# Reading a nanobody interface on a bacterial peptidase

An arginine, with its long side chain and positively charged tip, stood out in a largely helical site on a peptidase from Pseudomonadota. The binder modelled against it was a nanobody.

Target sequence, possibly a single domain: MIATIRHKGLRHLYERGETHGVSGDQIKRLRRILILLDNAASLDDLDAMPGMRLHPKTGDLKGMWSLSVTGNWRVVFRFDDGDVNDVDLLDYH

Starting nanobody: QVQLQESGGGLVQAGGSLRLSCAASGNILGINHMGWYRQAPGKEREFVAAIPYNGKPNYADSVKGRFTISRDNAKNTVYLQMNSLKPEDTAVYYCASILLGYWGQGTQVTVSS

Computed backbone of the complex, before any changes:
């Protein structure tokens, strides 16, 4: 279950369904990611969806995971025993 | 795949109360985060209240202290208790699965002065 979200636009989408804080072409994908994160019991549940490309992060983001959104955009998060924290929406070049 | 059915709307005098209900059925994926929206004639749909499966409800500033969202998880039902109703609360009220981005058909609430 999602506990904390860093990205303001994504937090508003999750909490209130407000879409103006994220790109219109990402809304459908971000909703699918939020549903997946909110219902996942394990990392295997997160890796089951086509095109999600679950990756562990290294360096400054060690201990986090990423899922693909569109292009170079990623949702990053921490996952611990079904709890999802520090959810963020980042553009990686 | 999720079906949402609102009920409890109607006509009420200013200062009165109504309780809206929303029953969710079908595939329950994405109903952990439920809410209410409303749309008055000629206006954009606006957020009213949301409730996660566990945790604290969230309210629009315009309804704080007057409206209460609650849920019965055993029945997959969400409620909106609306007290101290004002004519400005007149709208079609929609139950929503916030994470799915779907709304029910809506129920009319009319508050007369």
């Amino acid at each position: 279950m999602i506990a904390t979200i860093r990205h303001k636009g994504l937090r508003h989408l999750y909490e209130r369904g407000e879409t103006h804080g994220v790109s219109g072409d990402q809304i459908k994908r971000l909703r699918r990611i939020l549903i997946l994160l909110d219902n996942a019991a394990s990392l295997d549940d997160l890796d089951a969806m086509p095109g999600m490309r679950l990756h562990p992060k290294t360096g400054d983001l060690k201990g986090m995971w990423s899922l693909s959104v569109t292009g170079n955009w990623r949702v990053v998060f921490r996952f611990d025993d079904g709890d999802v924290n520090d959810v963020d929406l980042l553009d990686y070049h | 795949q999720v079906q949402l059915q609102e009920s409890g709307g109607g006509l009420v005098q200013a200062g009165g109360s109504l309780r809206l209900s929303c029953a969710a059925s079908g595939n329950i994926l994405g109903i952990n985060h439920m809410g209410w929206y409303r749309q008055a004639p000629g206006k954009e749909r606006e957020f009213v209240a949301a409730i996660p499966y566990n945790g604290k409800p969230n309210y629009a500033d315009s309804v704080k202290g007057r409206f209460t969202i609650s849920r019965d998880n055993a029945k997959n039902t969400v409620y909106l208790q609306m007290n101290s109703l004002k004519p400005e609360d007149t709208a079609v009220y929609y139950c929503a699965s916030i994470l799915l981005g779907y709304w029910g058909q809506g129920t009319q609430v009319t508050v007369s002065s």

All structures and binding effects here were computed and would need experiments to confirm them. Numbering runs sequentially along each chain, without an antibody scheme.

That arginine, the target's Arg16, initially met the binder's framework residues Tyr37 and Phe47, CDR2 residues Asn58 and Tyr59, and CDR3 residue Ile98. Every mutation below was in the binder, and each variant was compared with the parent, the best design up to that point.

## 1. Positions 33 and 52

Introducing p.His33Asn + p.Pro52Leu raised predicted binding. In CDR1, His33 had touched the target's Tyr14 and Glu15 and hydrogen-bonded to their backbone; Asn33 kept only the Tyr14 interactions. In CDR2, Leu52 lay against both residues, where proline had made no consistent contact, plausibly burying more surface. The binder's Asn32 also gained a hydrogen bond to the target's Asp38. The pair became the parent.

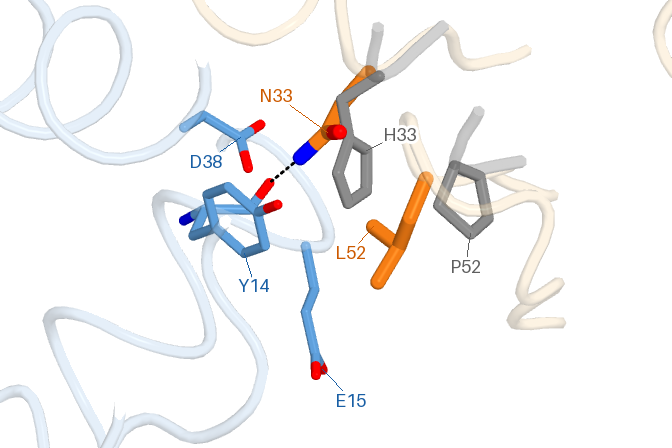
The p.His33Asn + p.Pro52Leu mutations near target Tyr14, Glu15 and Asp38, with old side chains gray, new ones orange and target residues blue. Here and below, any dashes link polar atoms that lie close in one sampled model; the text goes by what most predictions agree on, which may be fewer bonds.

## 2. Positions 33 and 99

Consider p.Asn33Tyr + p.Leu99Phe, which greatly worsened predicted binding. Leu99, in CDR3, had nestled against the target's Tyr14, Leu34 and Ile35, while Asn33 also engaged Tyr14. The variant could not be placed reliably, so crowding by the larger rings was only a guess.

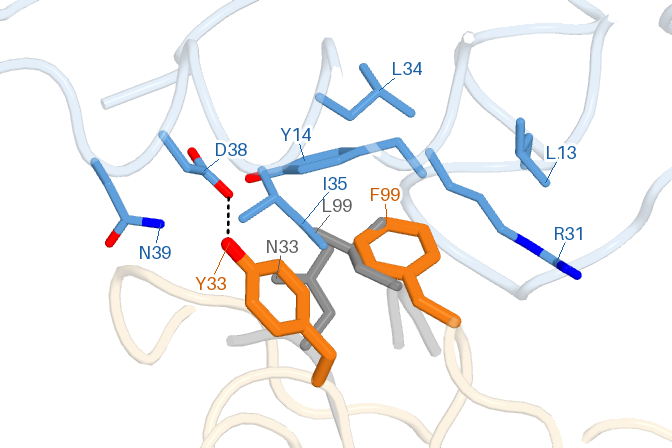
The p.Asn33Tyr + p.Leu99Phe mutations near target Tyr14, Leu34 and Ile35.

## 3. Positions 52 and 53

When p.Leu52Met + p.Tyr53Ile was made, predicted binding was comparable. Met52 preserved leucine's contacts with the target's Tyr14 and Glu15, and Ile53 replaced tyrosine against the target's Met1. These CDR2 positions apparently accepted different hydrophobic shapes. The parent was retained.

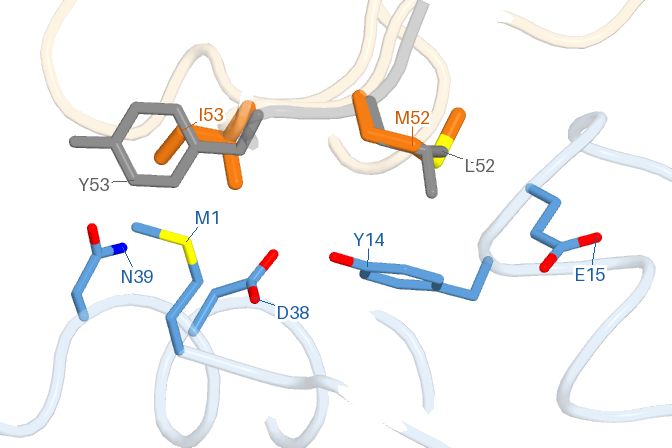
The p.Leu52Met + p.Tyr53Ile mutations near target Met1, Tyr14 and Glu15.

## 4. Positions 30 and 32

Binding after p.Gly30Asp + p.Asn32Ser was predicted to be weaker. Gly30, in CDR1, had grazed the target's Ile35 and Asn39, whereas aspartate found no lasting partner. The shorter Ser32 lost asparagine's hydrogen bond to the target's Asp38, although the binder's Tyr53 picked one up.

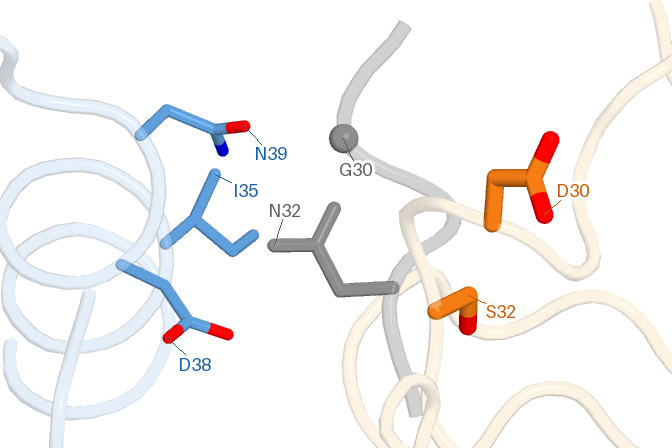
The p.Gly30Asp + p.Asn32Ser mutations near target Ile35, Asp38 and Asn39.

## 5. Positions 30 and 59

Introducing p.Gly30Asp + p.Tyr59Leu lowered predicted binding. Asp30 again had no partner, and the binder's Asn32 let go of the target's Asp38. Tyr59 had hydrogen-bonded through its backbone to the target's Arg16, which Leu59 only brushed. Sharing a mutation with variant 4 made Asp30 a suspect, without isolating it.

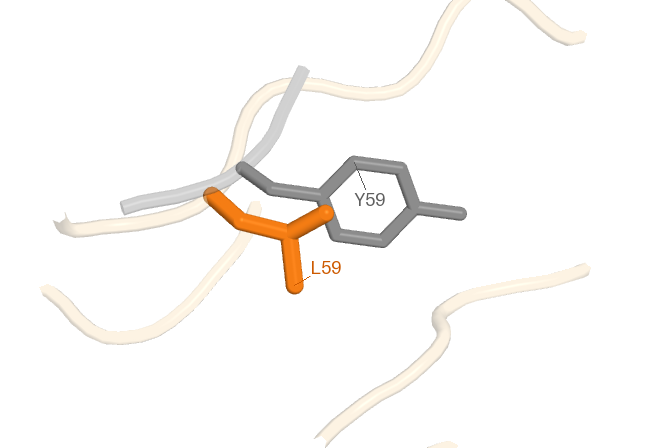
The p.Tyr59Leu mutation, with no target residue close enough to be drawn.

## 6. Positions 53 and 54

Consider p.Tyr53Arg + p.Asn54Ser, which improved predicted binding. Arg53 kept tyrosine's contact with the target's Met1 and added a hydrogen bond to the Asp38 backbone. Arginine suits such a double role, having a hydrocarbon stem and a tip that donates hydrogen bonds. Ser54 settled against Met1, which asparagine had only skimmed. Although the binder's Asn32 lost its bond to Asp38, this became the parent.

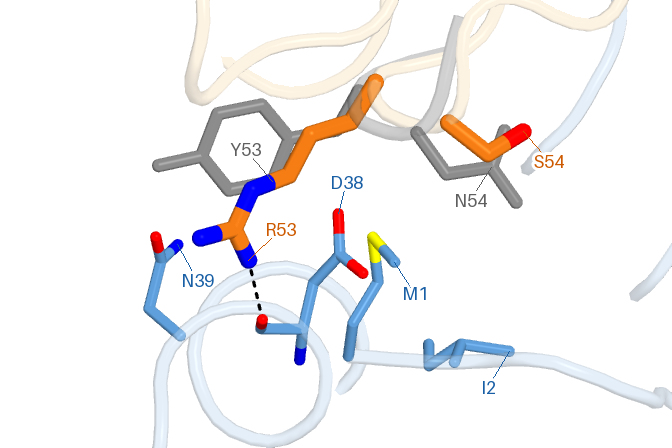
The p.Tyr53Arg + p.Asn54Ser mutations near target Met1, Ile2, Asp38 and Asn39.

## 7. Positions 53 and 54

When p.Arg53Asp + p.Ser54Glu was made, predicted binding was far poorer. Asp53 lost arginine's hold on the target's Met1 and Asp38, as might be expected of a short carboxylate unable to donate to a backbone carbonyl. Glu54 still touched Met1. Contacts gained by binder Asn32 with target Asp38, and binder Ile98 with target Gly17, did not compensate.

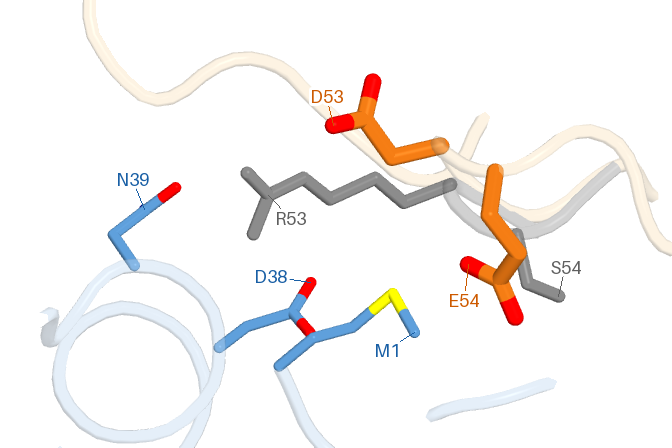
The p.Arg53Asp + p.Ser54Glu mutations near target Met1, Asp38 and Asn39.

## 8. Positions 52 and 99

Binding after p.Leu52Asn + p.Leu99Pro was predicted to be much weaker. Asn52 left the target's Tyr14 and Glu15, merely grazing Met1. Pro99 kept Ile35 but lost Tyr14 and Leu34. Its new backbone hydrogen bond to the target's Arg31, and renewed contact between binder Asn32 and target Asp38, apparently could not replace the leucines' nonpolar packing.

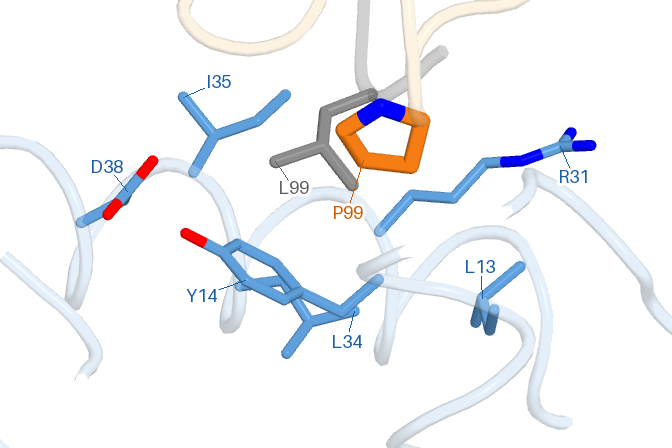
The p.Leu99Pro mutation near target Tyr14, Arg31, Leu34 and Ile35.

## 9. Positions 52 and 99

Introducing p.Leu52Asn + p.Leu99Arg sharply lowered predicted binding. No trustworthy arrangement emerged, leaving the new contacts unknown. Both leucines flanking the target's Tyr14 had become polar, and burying arginine's charge against Leu34 and Ile35 would probably be costly.

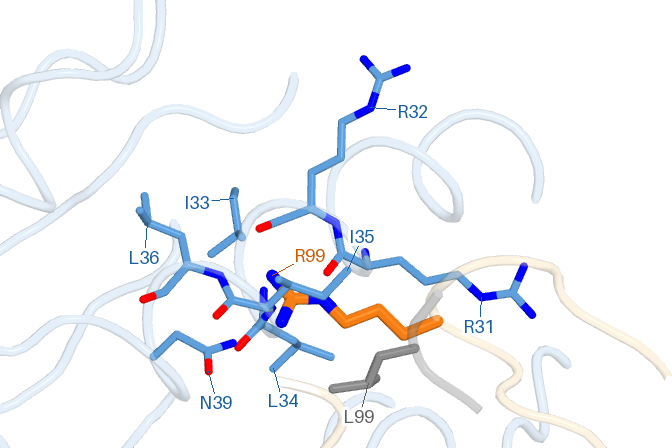
The p.Leu99Arg mutation, overlaid on the parent's pose, near target Arg31, Leu34 and Ile35.

## 10. Positions 53 and 99

Consider p.Arg53Asp + p.Leu99Arg, which also greatly worsened predicted binding. The complex was again too uncertain to interpret. Leu52 was intact this time, but the side chains that had engaged the target's Met1 and Asp38 and its hydrophobic patch were replaced together, so blame could not be divided.

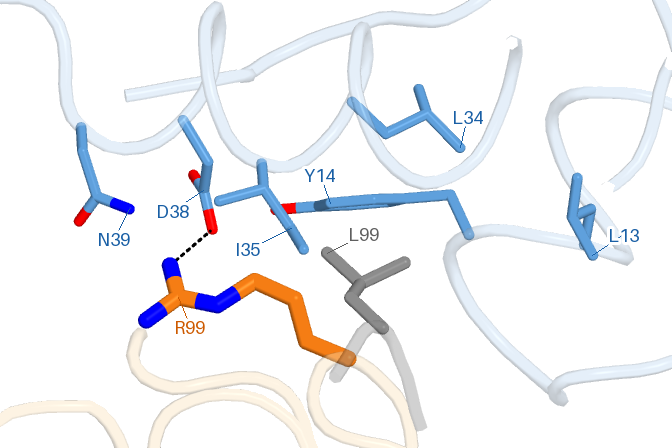
The p.Leu99Arg mutation near target Tyr14, Leu34, Ile35 and Asp38.

## 11. Positions 31 and 32

When p.Ile31Phe + p.Asn32Ser was made, predicted binding was comparable. Ile31, in CDR1, had skimmed the target's Asp38 and Asn39; phenylalanine skimmed only Asn39. Unlike in variant 4, Asn32 had no bond to lose, and serine formed none. The binder's Ser54 slipped off the target's Met1 without evident cost. The parent stayed.

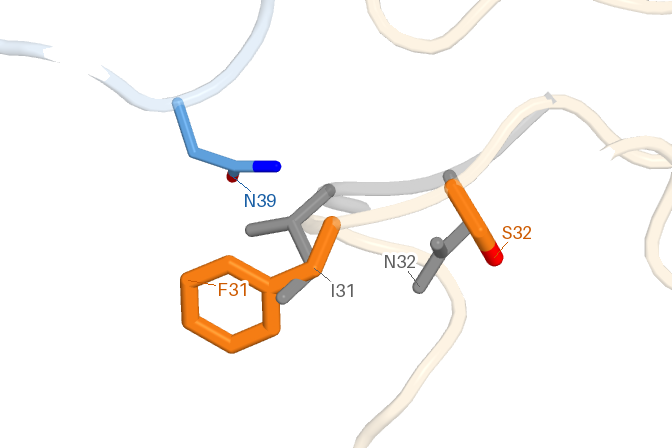
The p.Ile31Phe + p.Asn32Ser mutations near target Asn39.

## 12. Positions 29 and 31

Binding after p.Leu29Val + p.Ile31Lys was predicted to be stronger. Neither leucine nor valine at CDR1 position 29 consistently touched the target, and Lys31 only brushed its Asn39. Binder Leu52 even lost target Tyr14, and binder Ser54 lost target Met1. The contacts did not explain the gain, though lysine's charge might have complemented the target's Asp38 at a distance. This became the parent.

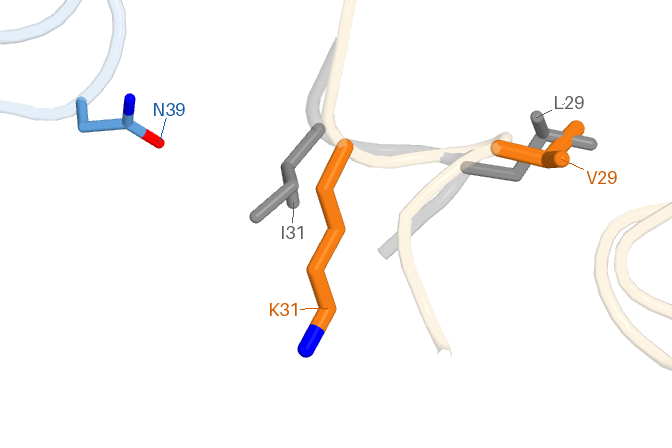
The p.Leu29Val + p.Ile31Lys mutations near target Asn39.

## 13. Positions 53 and 99

Introducing p.Arg53Lys + p.Leu99Glu lowered predicted binding drastically. In this parent, Arg53 hydrogen-bonded to the target's Asn39 as well as the Asp38 backbone; lysine preserved these bonds but lost Met1. Glu99 kept only Ile35 from leucine's patch and brought negative charge close to Asp38. Lost packing and repulsion made glutamate the likelier cause.

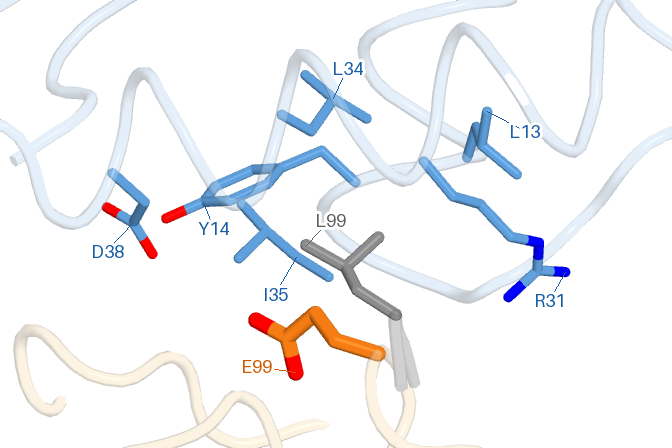
The p.Leu99Glu mutation near target Tyr14, Leu34, Ile35 and Asp38.

## 14. Positions 30 and 58

Consider p.Gly30Ser + p.Asn58Phe, which worsened predicted binding. Position 30 made no consistent contact before or after. Phe58 leaned on the target's Glu15 but could not reproduce asparagine's hydrogen bond to Arg16. The binder's Tyr59 and Ile98 also lost Arg16, suggesting a wider loosening that extra contact between binder Arg53 and target Asp38 did not offset.

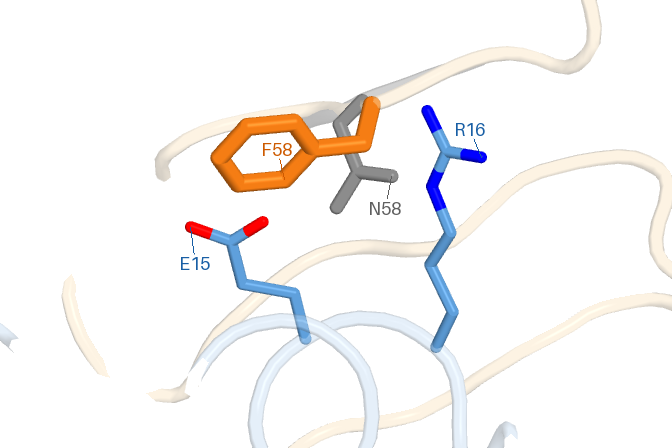
The p.Asn58Phe mutation near target Glu15 and Arg16.

## 15. Positions 33 and 50

When p.Asn33Ile + p.Ala50Lys was made, predicted binding was far poorer, and no dependable complex emerged. Isoleucine's side chain could not supply Asn33's hydrogen bond to the target's Tyr14 backbone. Ala50, in CDR2, had lightly touched the target's Glu15; lysine offered the opposite charge but may have lacked room.

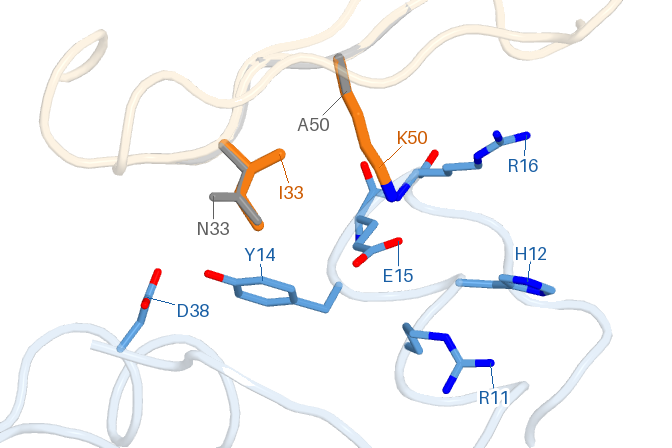
The p.Asn33Ile + p.Ala50Lys mutations, overlaid on the parent's pose, near target Tyr14, Glu15 and Arg16.

## 16. Positions 52 and 98

Binding after p.Leu52Gly + p.Ile98Leu was predicted to be much weaker. Glycine, having no side chain, gave up leucine's contact with the target's Glu15. Leu98 kept isoleucine's contact with the target's Arg16 and added Gly17, making the gap at position 52 the more plausible explanation.

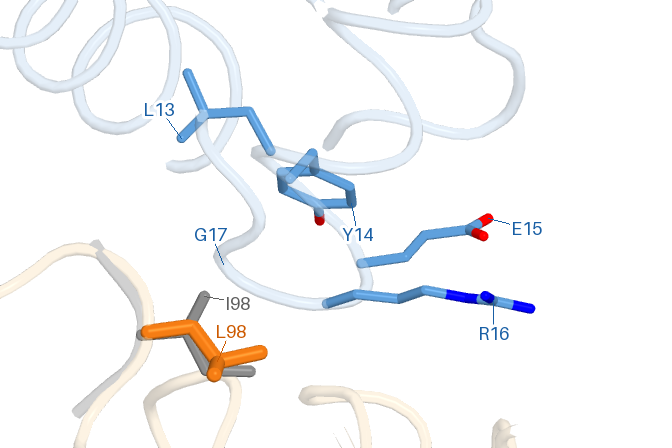
The p.Ile98Leu mutation near target Glu15, Arg16 and Gly17.

## The final design

Variant 12 was best overall, carrying p.Leu29Val + p.Ile31Lys + p.Pro52Leu + p.His33Asn + p.Tyr53Arg + p.Asn54Ser. Its interface was confidently modelled, and its predicted binding far exceeded that of the starting nanobody.

Final sequence: QVQLQESGGGLVQAGGSLRLSCAASGNIVGKNNMGWYRQAPGKEREFVAAILRSGKPNYADSVKGRFTISRDNAKNTVYLQMNSLKPEDTAVYYCASILLGYWGQGTQVTVSS

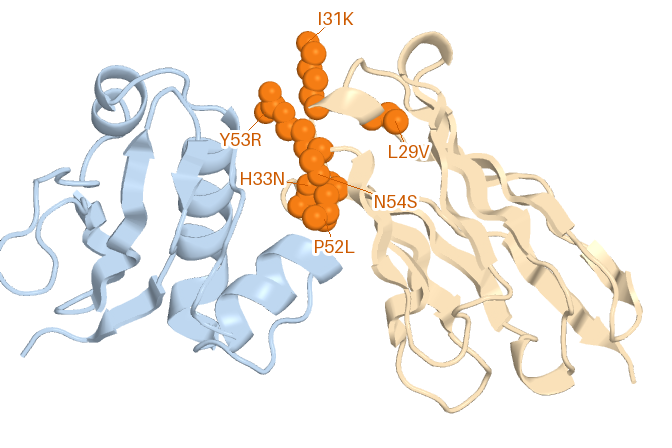
The whole final complex, with the target pale blue, the binder pale orange and side chains that differ from the start as orange spheres.

## What this target asked of a binder

Because mutations came in pairs, preferences at single positions remained inferences. The predictions favored leucine at binder position 99 against the target's Tyr14, Leu34 and Ile35, and leucine or methionine at 52 against Glu15. They favored a compact hydrogen-bonding side chain such as asparagine at 33 for the Tyr14 backbone, and arginine at 53 to span Met1, Asp38 and Asn39. Around the target's Arg16, the favored design kept hydrogen bonds from binder Tyr37, Asn58 and the Tyr59 backbone, with nonpolar cover from Phe47 and Ile98.

The predictions disfavored acidic residues at binder positions 30, 53 and 99, glycine or asparagine at 52, and tyrosine or isoleucine at 33. Every variant that replaced Leu99 fared far worse, and those replacing Gly30 also lost ground, whereas position 31 tolerated hydrophobic, aromatic and basic side chains.